Tuning a minibinder against a bacterial nucleotidyltransferase domain protein

The target was a bacterial nucleotidyltransferase domain protein: MSRTALELTTEEWRAYRPIQKPSEPQAEERFGQAWEIACRAARLLRERFGATRVVIFGSLAHRTRFHPWSDIDLAAWGIPAAQFYRAVAAVTGLTPDFEVSLVDPEGCRPAVQESIEREGVDL

The starting design was a 68-residue minibinder: LDESFRLMYEAISEEVDFDNLREVRNARFRVRKFIRFMQASEETLEAARALERFLKRRIREVEEALRQ

Predicted structure:
Amino acid sequence: MSRTALELTTEEWRAYRPIQKPSEPQAEERFGQAWEIACRAARLLRERFGATRVVIFGSLAHRTRFHPWSDIDLAAWGIPAAQFYRAVAAVTGLTPDFEVSLVDPEGCRPAVQESIEREGVDL
Amino acid sequence: LDESFRLMYEAISEEVDFDNLREVRNARFRVRKFIRFMQASEETLEAARALERFLKRRIREVEEALRQ
């Protein structure tokens, strides 16, 4: 009897792959959680740092590109330059469950600015 | 060096507890995102990459200390 890789059991895969894979939560549930975290981050940015506009971009802006390990990528306007990287630290530290980044849309690479403008979702 | 990098560097150096694994990992993540997203001079990008290497080494040191 022959076996293909598609017929191997989960247990057999673990035995031949010593590097463990993380558990994958249900993608739909992770997507909803990511959106909730992004909204909490936007509130924090407005209330603590004076942000006037907050946008999600990257894979979270497109459900078809989101996967369970996707980062939450944010852009924010209106934060004074002297406080911007304190705001970055605050949103990055918001939860251990997701990696949250914050980019300055006035200082980012042109391709990133285009992604924000074309695909970004206001919060 | 670009001002954006200096501001990020100040925030990390002043606020991160380098004995705290989660804080050092978060600092490394912030530096990686800077390198990926921000427009910066090559001199600044070289400095940012050096900072990331330091943070990677620090993460390993803290992980090793926790195993003892």
């Amino acid at each position: 009897m022959s076996r293909t890789a598609l017929e191997l059991t989960t247990e057999e895969w673990r035995a031949y792959r010593p590097i463990q894979k993380p558990s994958e939560p249900q993608a739909e549930e992770r997507f909803g959680q990511a959106w909730e975290i992004a909204c909490r981050a936007a509130r924090l940015l407005r209330e603590r740092f004076g942000a006037t506009r907050v946008v999600i971009f990257g894979s979270l802006a497109h459900r078809t590109r989101f996967h369970p390990w996707s980062d939450i990528d944010l852009a924010a306007w209106g934060i004074p330059a002297a406080q911007f990287y304190r705001a970055v630290a605050a949103v990055t530290g918001l939860t251990p469950d997701f990696e949250v980044s914050l980019v300055d849309p006035e200082g980012c690479r042109p391709a990133v600015q285009e992604s924000i403008e074309r695909e970004g979702v206001d919060l | 060096l670009d001002e954006s990098f200096r501001l990020m560097y100040e925030a990390i150096s002043e606020e991160v507890d380098f004995d705290n694994l989660r804080e050092v990992r978060n600092a490394r993540f912030r530096v990686r995102k800077f390198i990926r997203f921000m427009q910066a001079s090559e001199e600044t990008l070289e400095a940012a990459r050096a900072l990331e290497r330091f943070l990677k080494r620090r993460i390993r040191e803290v992980e090793e200390a926790l195993r003892q």

The site ran from a target helix bearing Tyr85, Arg86 and Thr92, across strands and the acidic Asp71, Asp73 and Glu99, to a loop spanning Gly107 to Arg109. The binder's first helix lay against Tyr85 and Arg86, while its second helix and the following loop covered the rest.

Every structure and effect described here was computed by a model, not measured. Each mutant was built from and compared with the best design so far, called the reference.

R22E, in the second helix, made the binder less likely to bind, by the model. Arg22 had hydrogen-bonded to the backbone of target Gly93 and rested against Pro96, whereas glutamate found no stable contact. It is shorter and cannot donate a hydrogen bond to a backbone carbonyl, which may explain the loss.

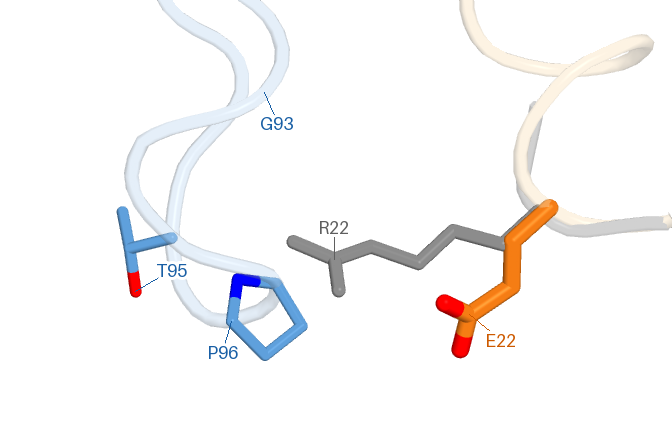
R22E near target Gly93, Thr95 and Pro96, with the old side chain gray, the new one orange and target residues blue. Dashes in these pictures mark polar contacts in a single prediction; the discussion ignores those that don't recur across predictions.

The double mutant L7R/F29Y was far less likely to bind in the prediction. Binder Leu7 had touched target Tyr85, and Phe29 had nestled among target Asp71, Thr92, Glu99, Val100 and Ser101. The model could not place the mutant reliably, so neither the added charge nor the added hydroxyl could be singled out.

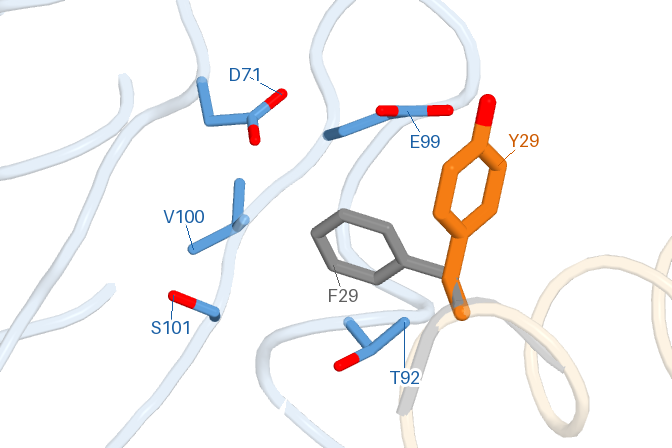
F29Y overlaid on the reference pose, with target Asp71, Thr92 and Glu99 to Ser101.

L7Q, in the first helix, lowered the modelled likelihood of binding. Glutamine still lay against target Tyr85, so no lost contact explained the result. A polar amide may simply suit that ring less well than leucine did.

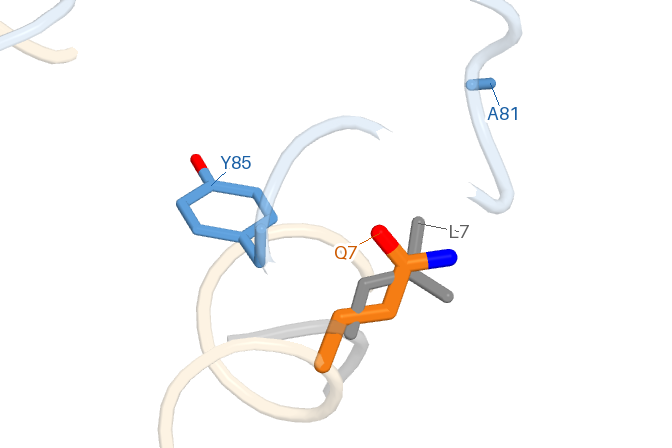
L7Q beside target Ala81 and Tyr85.

With Q39N, in the binder's loop, predicted binding was essentially unchanged, and the substitution was not kept. Asparagine preserved the main-chain hydrogen bond to target Gly107 and added a contact with Cys108, to no evident benefit.

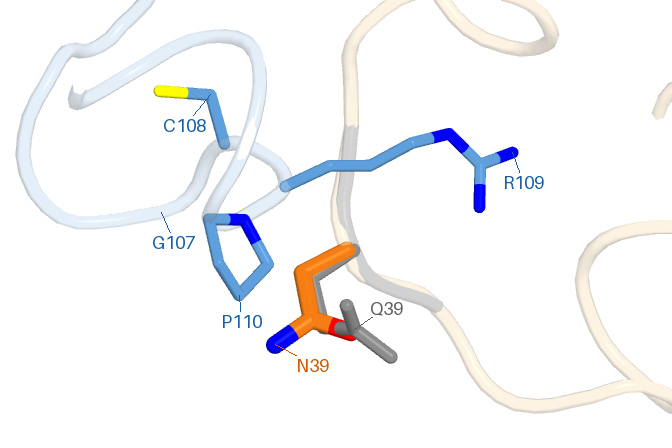
Q39N beside target Gly107 to Pro110.

The model judged N26L, in the second helix, less likely to bind. Leucine touched target Thr92 as asparagine had, but one turn away, binder Arg22 lost its contact with target Pro96. The cost may have come from disturbing this neighbor.

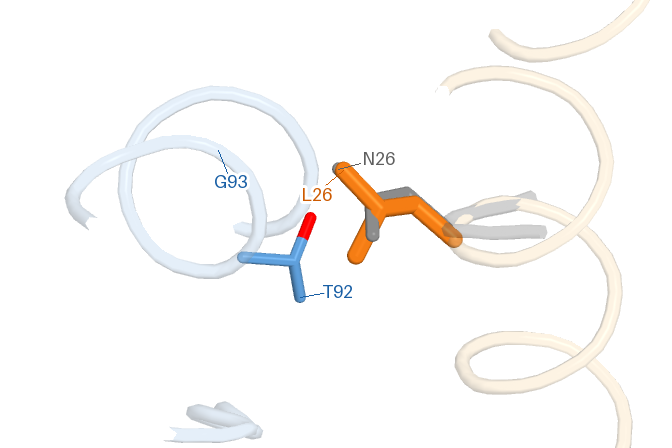
N26L with target Thr92 and Gly93.

F34Y/F37Q was more likely to bind, by the model, and became the reference. Binder Tyr34 only grazed target Tyr85, where phenylalanine had packed. Gln37 gave up target Phe57 and Asp73 but retained Val103, Val112 and the main-chain bond to Arg109, while binder Met38 gained a backbone hydrogen bond to Arg109. That bond may have helped, though this mutant alone could not separate the two substitutions.

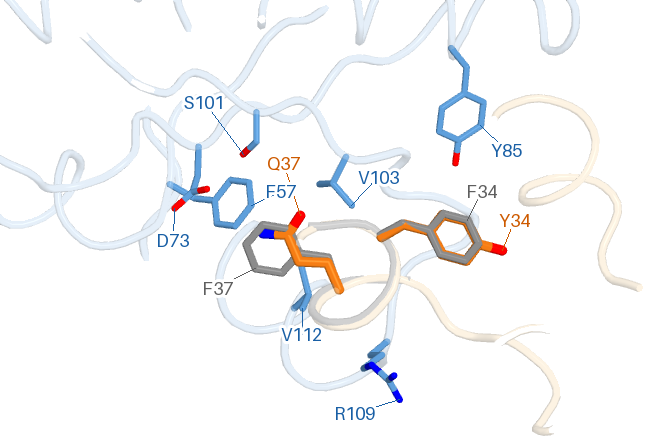
F34Y/F37Q with target Phe57, Asp73, Tyr85, Val103, Arg109 and Val112.

Predicted binding became much less likely with L7A/K33R. In the reference, Leu7 touched target Ala81 and Tyr85, and Lys33 formed salt bridges with target Asp71 and Asp73. No trustworthy arrangement emerged for the mutant. Alanine removes hydrophobic surface and arginine reshapes the positive charge, so either could have been responsible.

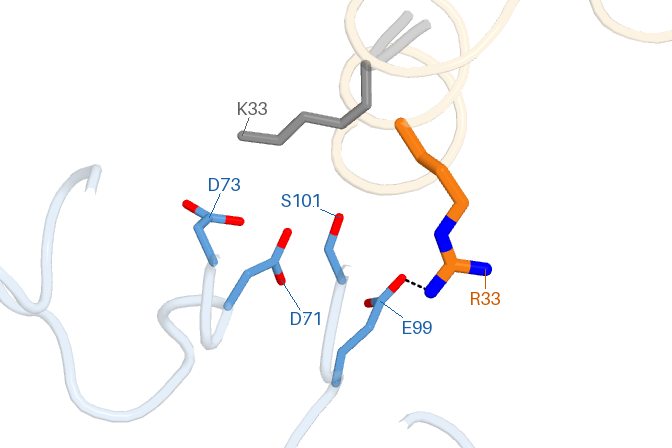
K33R among target Asp71, Asp73, Glu99 and Ser101.

R22A/Q39K reduced the computed chance of binding. Lys39 kept the main-chain bond to target Gly107, but Ala22 lost arginine's hold on target Gly93 and Pro96. Together with R22E, this pointed to position 22 without clearing the lysine.

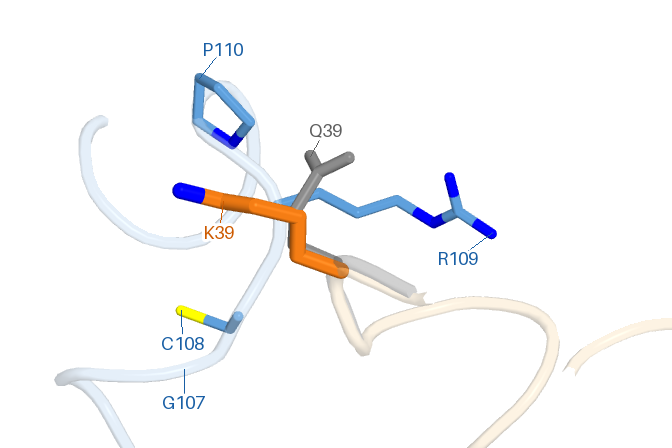
Q39K next to target Gly107 to Pro110.

R36E/Q39N raised the modelled likelihood of binding, and both substitutions were carried forward. Glu36 kept its backbone hydrogen bond to target Arg109, and Asn39 again picked up target Cys108. Binder Lys33 stopped packing against target Asp71, though their salt bridge survived, and Met38 lost its bond to Arg109. Since Q39N alone had been neutral earlier, R36E was the likelier contributor, perhaps because an acid suits the surroundings of Arg109 better than another positive charge.

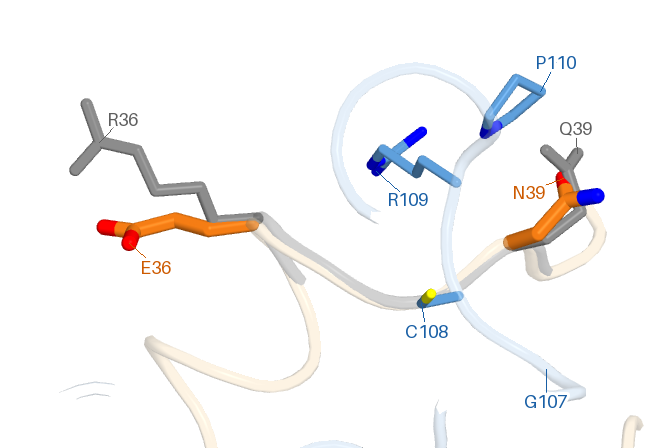
R36E/Q39N along target Gly107, Cys108, Arg109 and Pro110.

M8I left the design far less likely to bind, according to the model. Met8 had leaned on target Tyr85, which isoleucine hardly reached. Elsewhere on the first helix, Ser4, Leu7 and Glu14 lost contacts with target Tyr85, Ala81 and Arg86, respectively. Replacing a long, flexible side chain with a shorter, branched one may have shifted the helix.

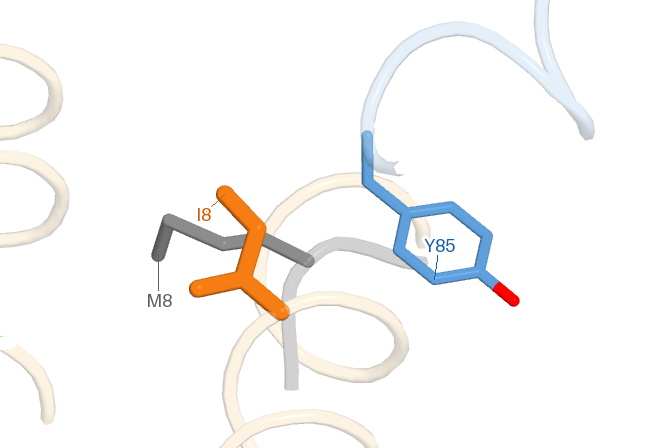
M8I beside target Tyr85.

For L7Y/F29R, the predicted chance of binding fell sharply. Tyr7 touched target Ala81 and Ala82 but not Tyr85, and Arg29 retained only target Glu99 from phenylalanine's broad patch. Binder Ser4 and Asn39 also lost packing. Arginine's charge looks suited to this acidic area, but it apparently could not offset the combined losses.

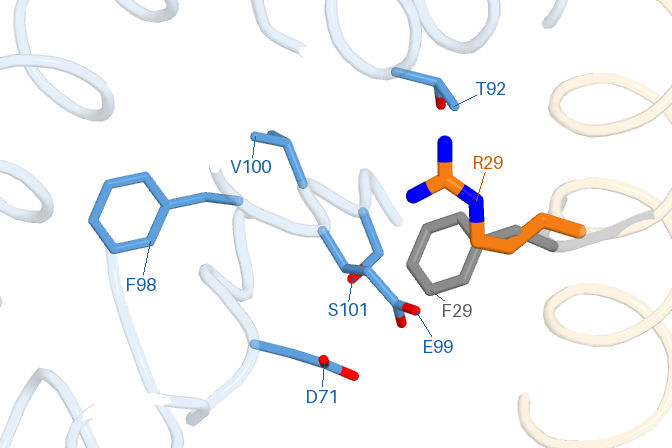
F29R with target Asp71, Thr92 and Phe98 to Ser101.

A11V made binding more likely in the model and joined the reference. Alanine had touched only target Tyr85, while valine also reached Arg86, plausibly filling spare room between the helices. Binder Arg32 gained a salt bridge to target Glu99. The gain came although Leu7 left target Ala81, Glu14 lost its salt bridge to Arg86, and Glu15 stopped packing against that arginine.

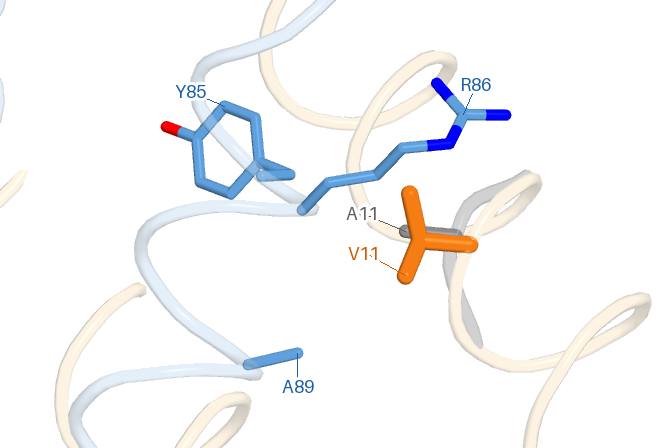
A11V facing target Tyr85, Arg86 and Ala89.

The model rated E14W/K33L much less likely to bind and gave it no dependable placement. Binder Glu14 had only brushed target Arg86, whereas Lys33 had paired with target Asp71 and Asp73 and touched Ser101. Leucine cannot form salt bridges, a plausible cause, although the bulky tryptophan could also have interfered.

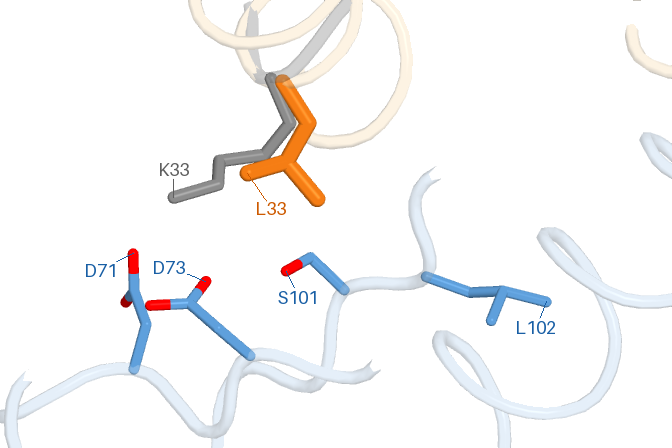
K33L overlaid on the reference pose, with target Asp71, Asp73, Ser101 and Leu102.

R22Q/Y34E brought a large drop in the computed likelihood of binding. Arg22 had held target Gly93 and Pro96, and Tyr34 had by now settled against target Tyr85. The mutant's position was too uncertain to read contacts from, but losing the arginine's reach, the aromatic ring or both could account for the drop.

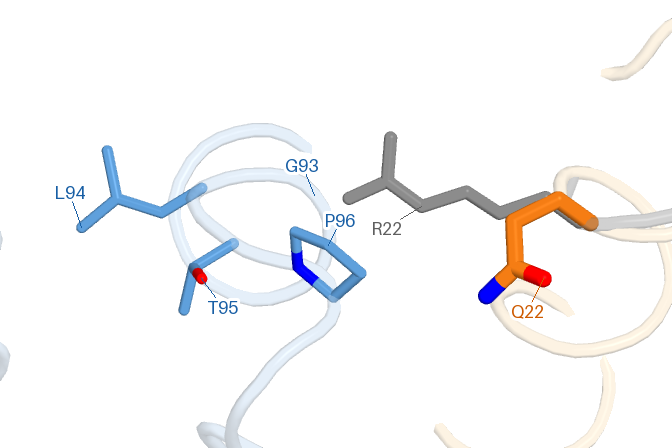
R22Q overlaid on the reference pose, with target Gly93 to Pro96.

N39L was about as likely to bind as the reference, by the model, so Asn39 stayed. Leucine kept the main-chain bond to target Gly107, while the Cys108 contact and the bridge from binder Arg32 to target Glu99 disappeared. Position 39 seemed to work mainly through its backbone.

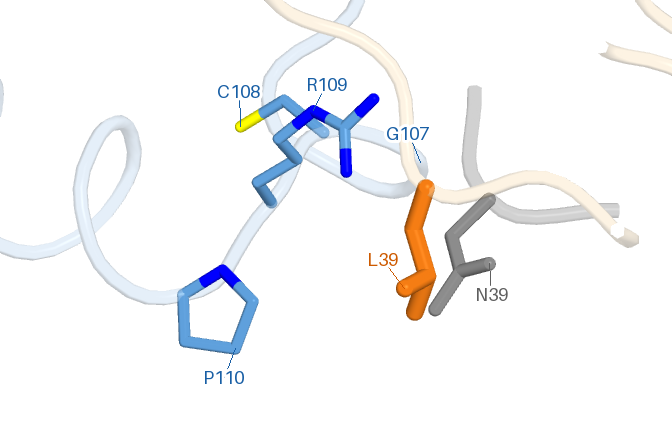
N39L alongside target Gly107 to Pro110.

The reversion Q37F made no appreciable difference to predicted binding and was not adopted. Phenylalanine regained target Phe57 and Asp73, while binder Arg32 and Met38 lost target Glu99 and Asp104, respectively. This suggested that F34Y had driven the earlier gain from F34Y/F37Q, although the background had since changed.

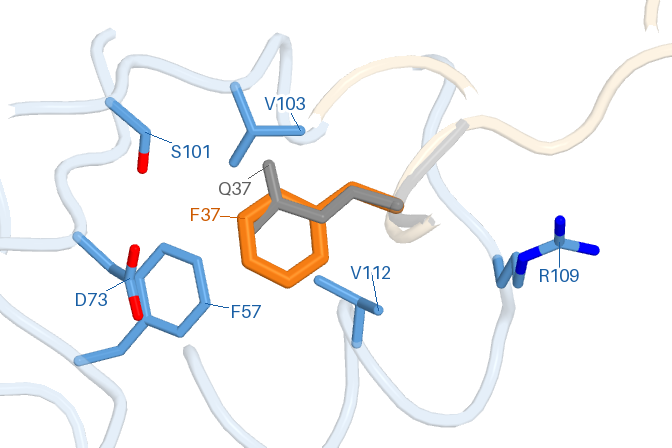
Q37F among target Phe57, Asp73, Val103, Arg109 and Val112.

With R22M/N26M, the design was less likely to bind in the model. Met26 kept target Thr92 and added Gly93, but Met22 made no lasting contact. As with glutamate and alanine at position 22, the missing hydrogen bond to Gly93 was a likely cost, though not isolated here.

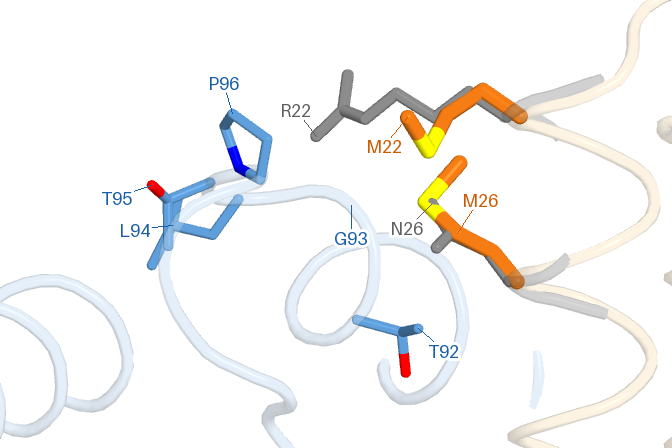
R22M/N26M near target Thr92 to Pro96.

F29M lowered the predicted chance of binding. Methionine held on to target Thr92 and Glu99 but lost Asp71, Val100 and Ser101. Hydrophobicity alone seemed insufficient here, probably because a flexible chain covers this patch less fully than a flat ring.

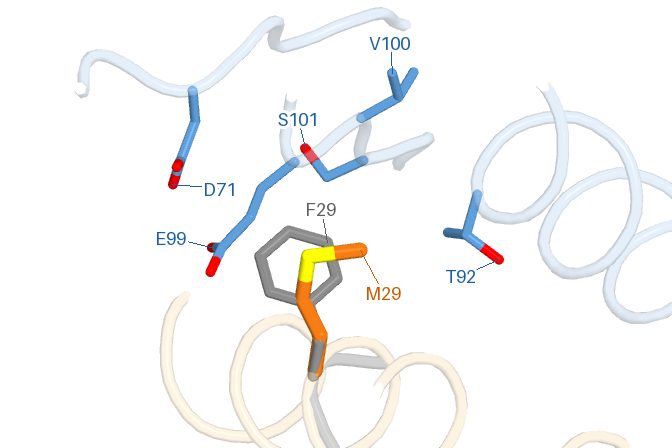
F29M with target Asp71, Thr92, Glu99, Val100 and Ser101.

The best design overall carried A11V/F34Y/R36E/F37Q/Q39N. By the model, it was far more likely to bind than the start, and its interface was predicted with confidence.

Its sequence was: LDESFRLMYEVISEEVDFDNLREVRNARFRVRKYIEQMNASEETLEAARALERFLKRRIREVEEALRQ

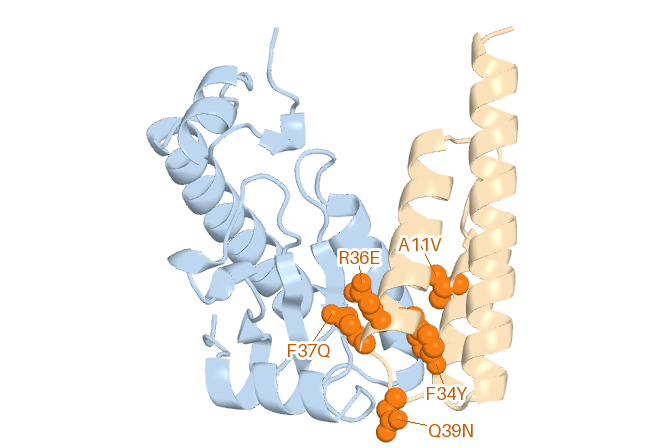
The final complex, with the target pale blue, the binder pale orange and side chains that differ from the start as orange spheres.

Against this target, the predictions favored a hydrophobic face around target Tyr85, with leucine at binder position 7, methionine at 8, valine at 11 and an aromatic ring, probably best as tyrosine, at 34. Along the second helix they favored Arg22 reaching the backbone of target Gly93, Phe29 covering the patch around Thr92 and Val100, and Lys33 pairing with Asp71 and Asp73, although that lysine was only replaced in double mutants. The target's Gly107 to Arg109 loop was held largely through the binder's backbone, leaving room for glutamine or phenylalanine at 37 and several side chains at 39, with an apparent preference for glutamate over arginine at 36. The changes to avoid, by the model, were a polar residue at 7, isoleucine at 8, leucine at 26, and replacing Arg22, Phe29 or Lys33, even with a chemically similar residue.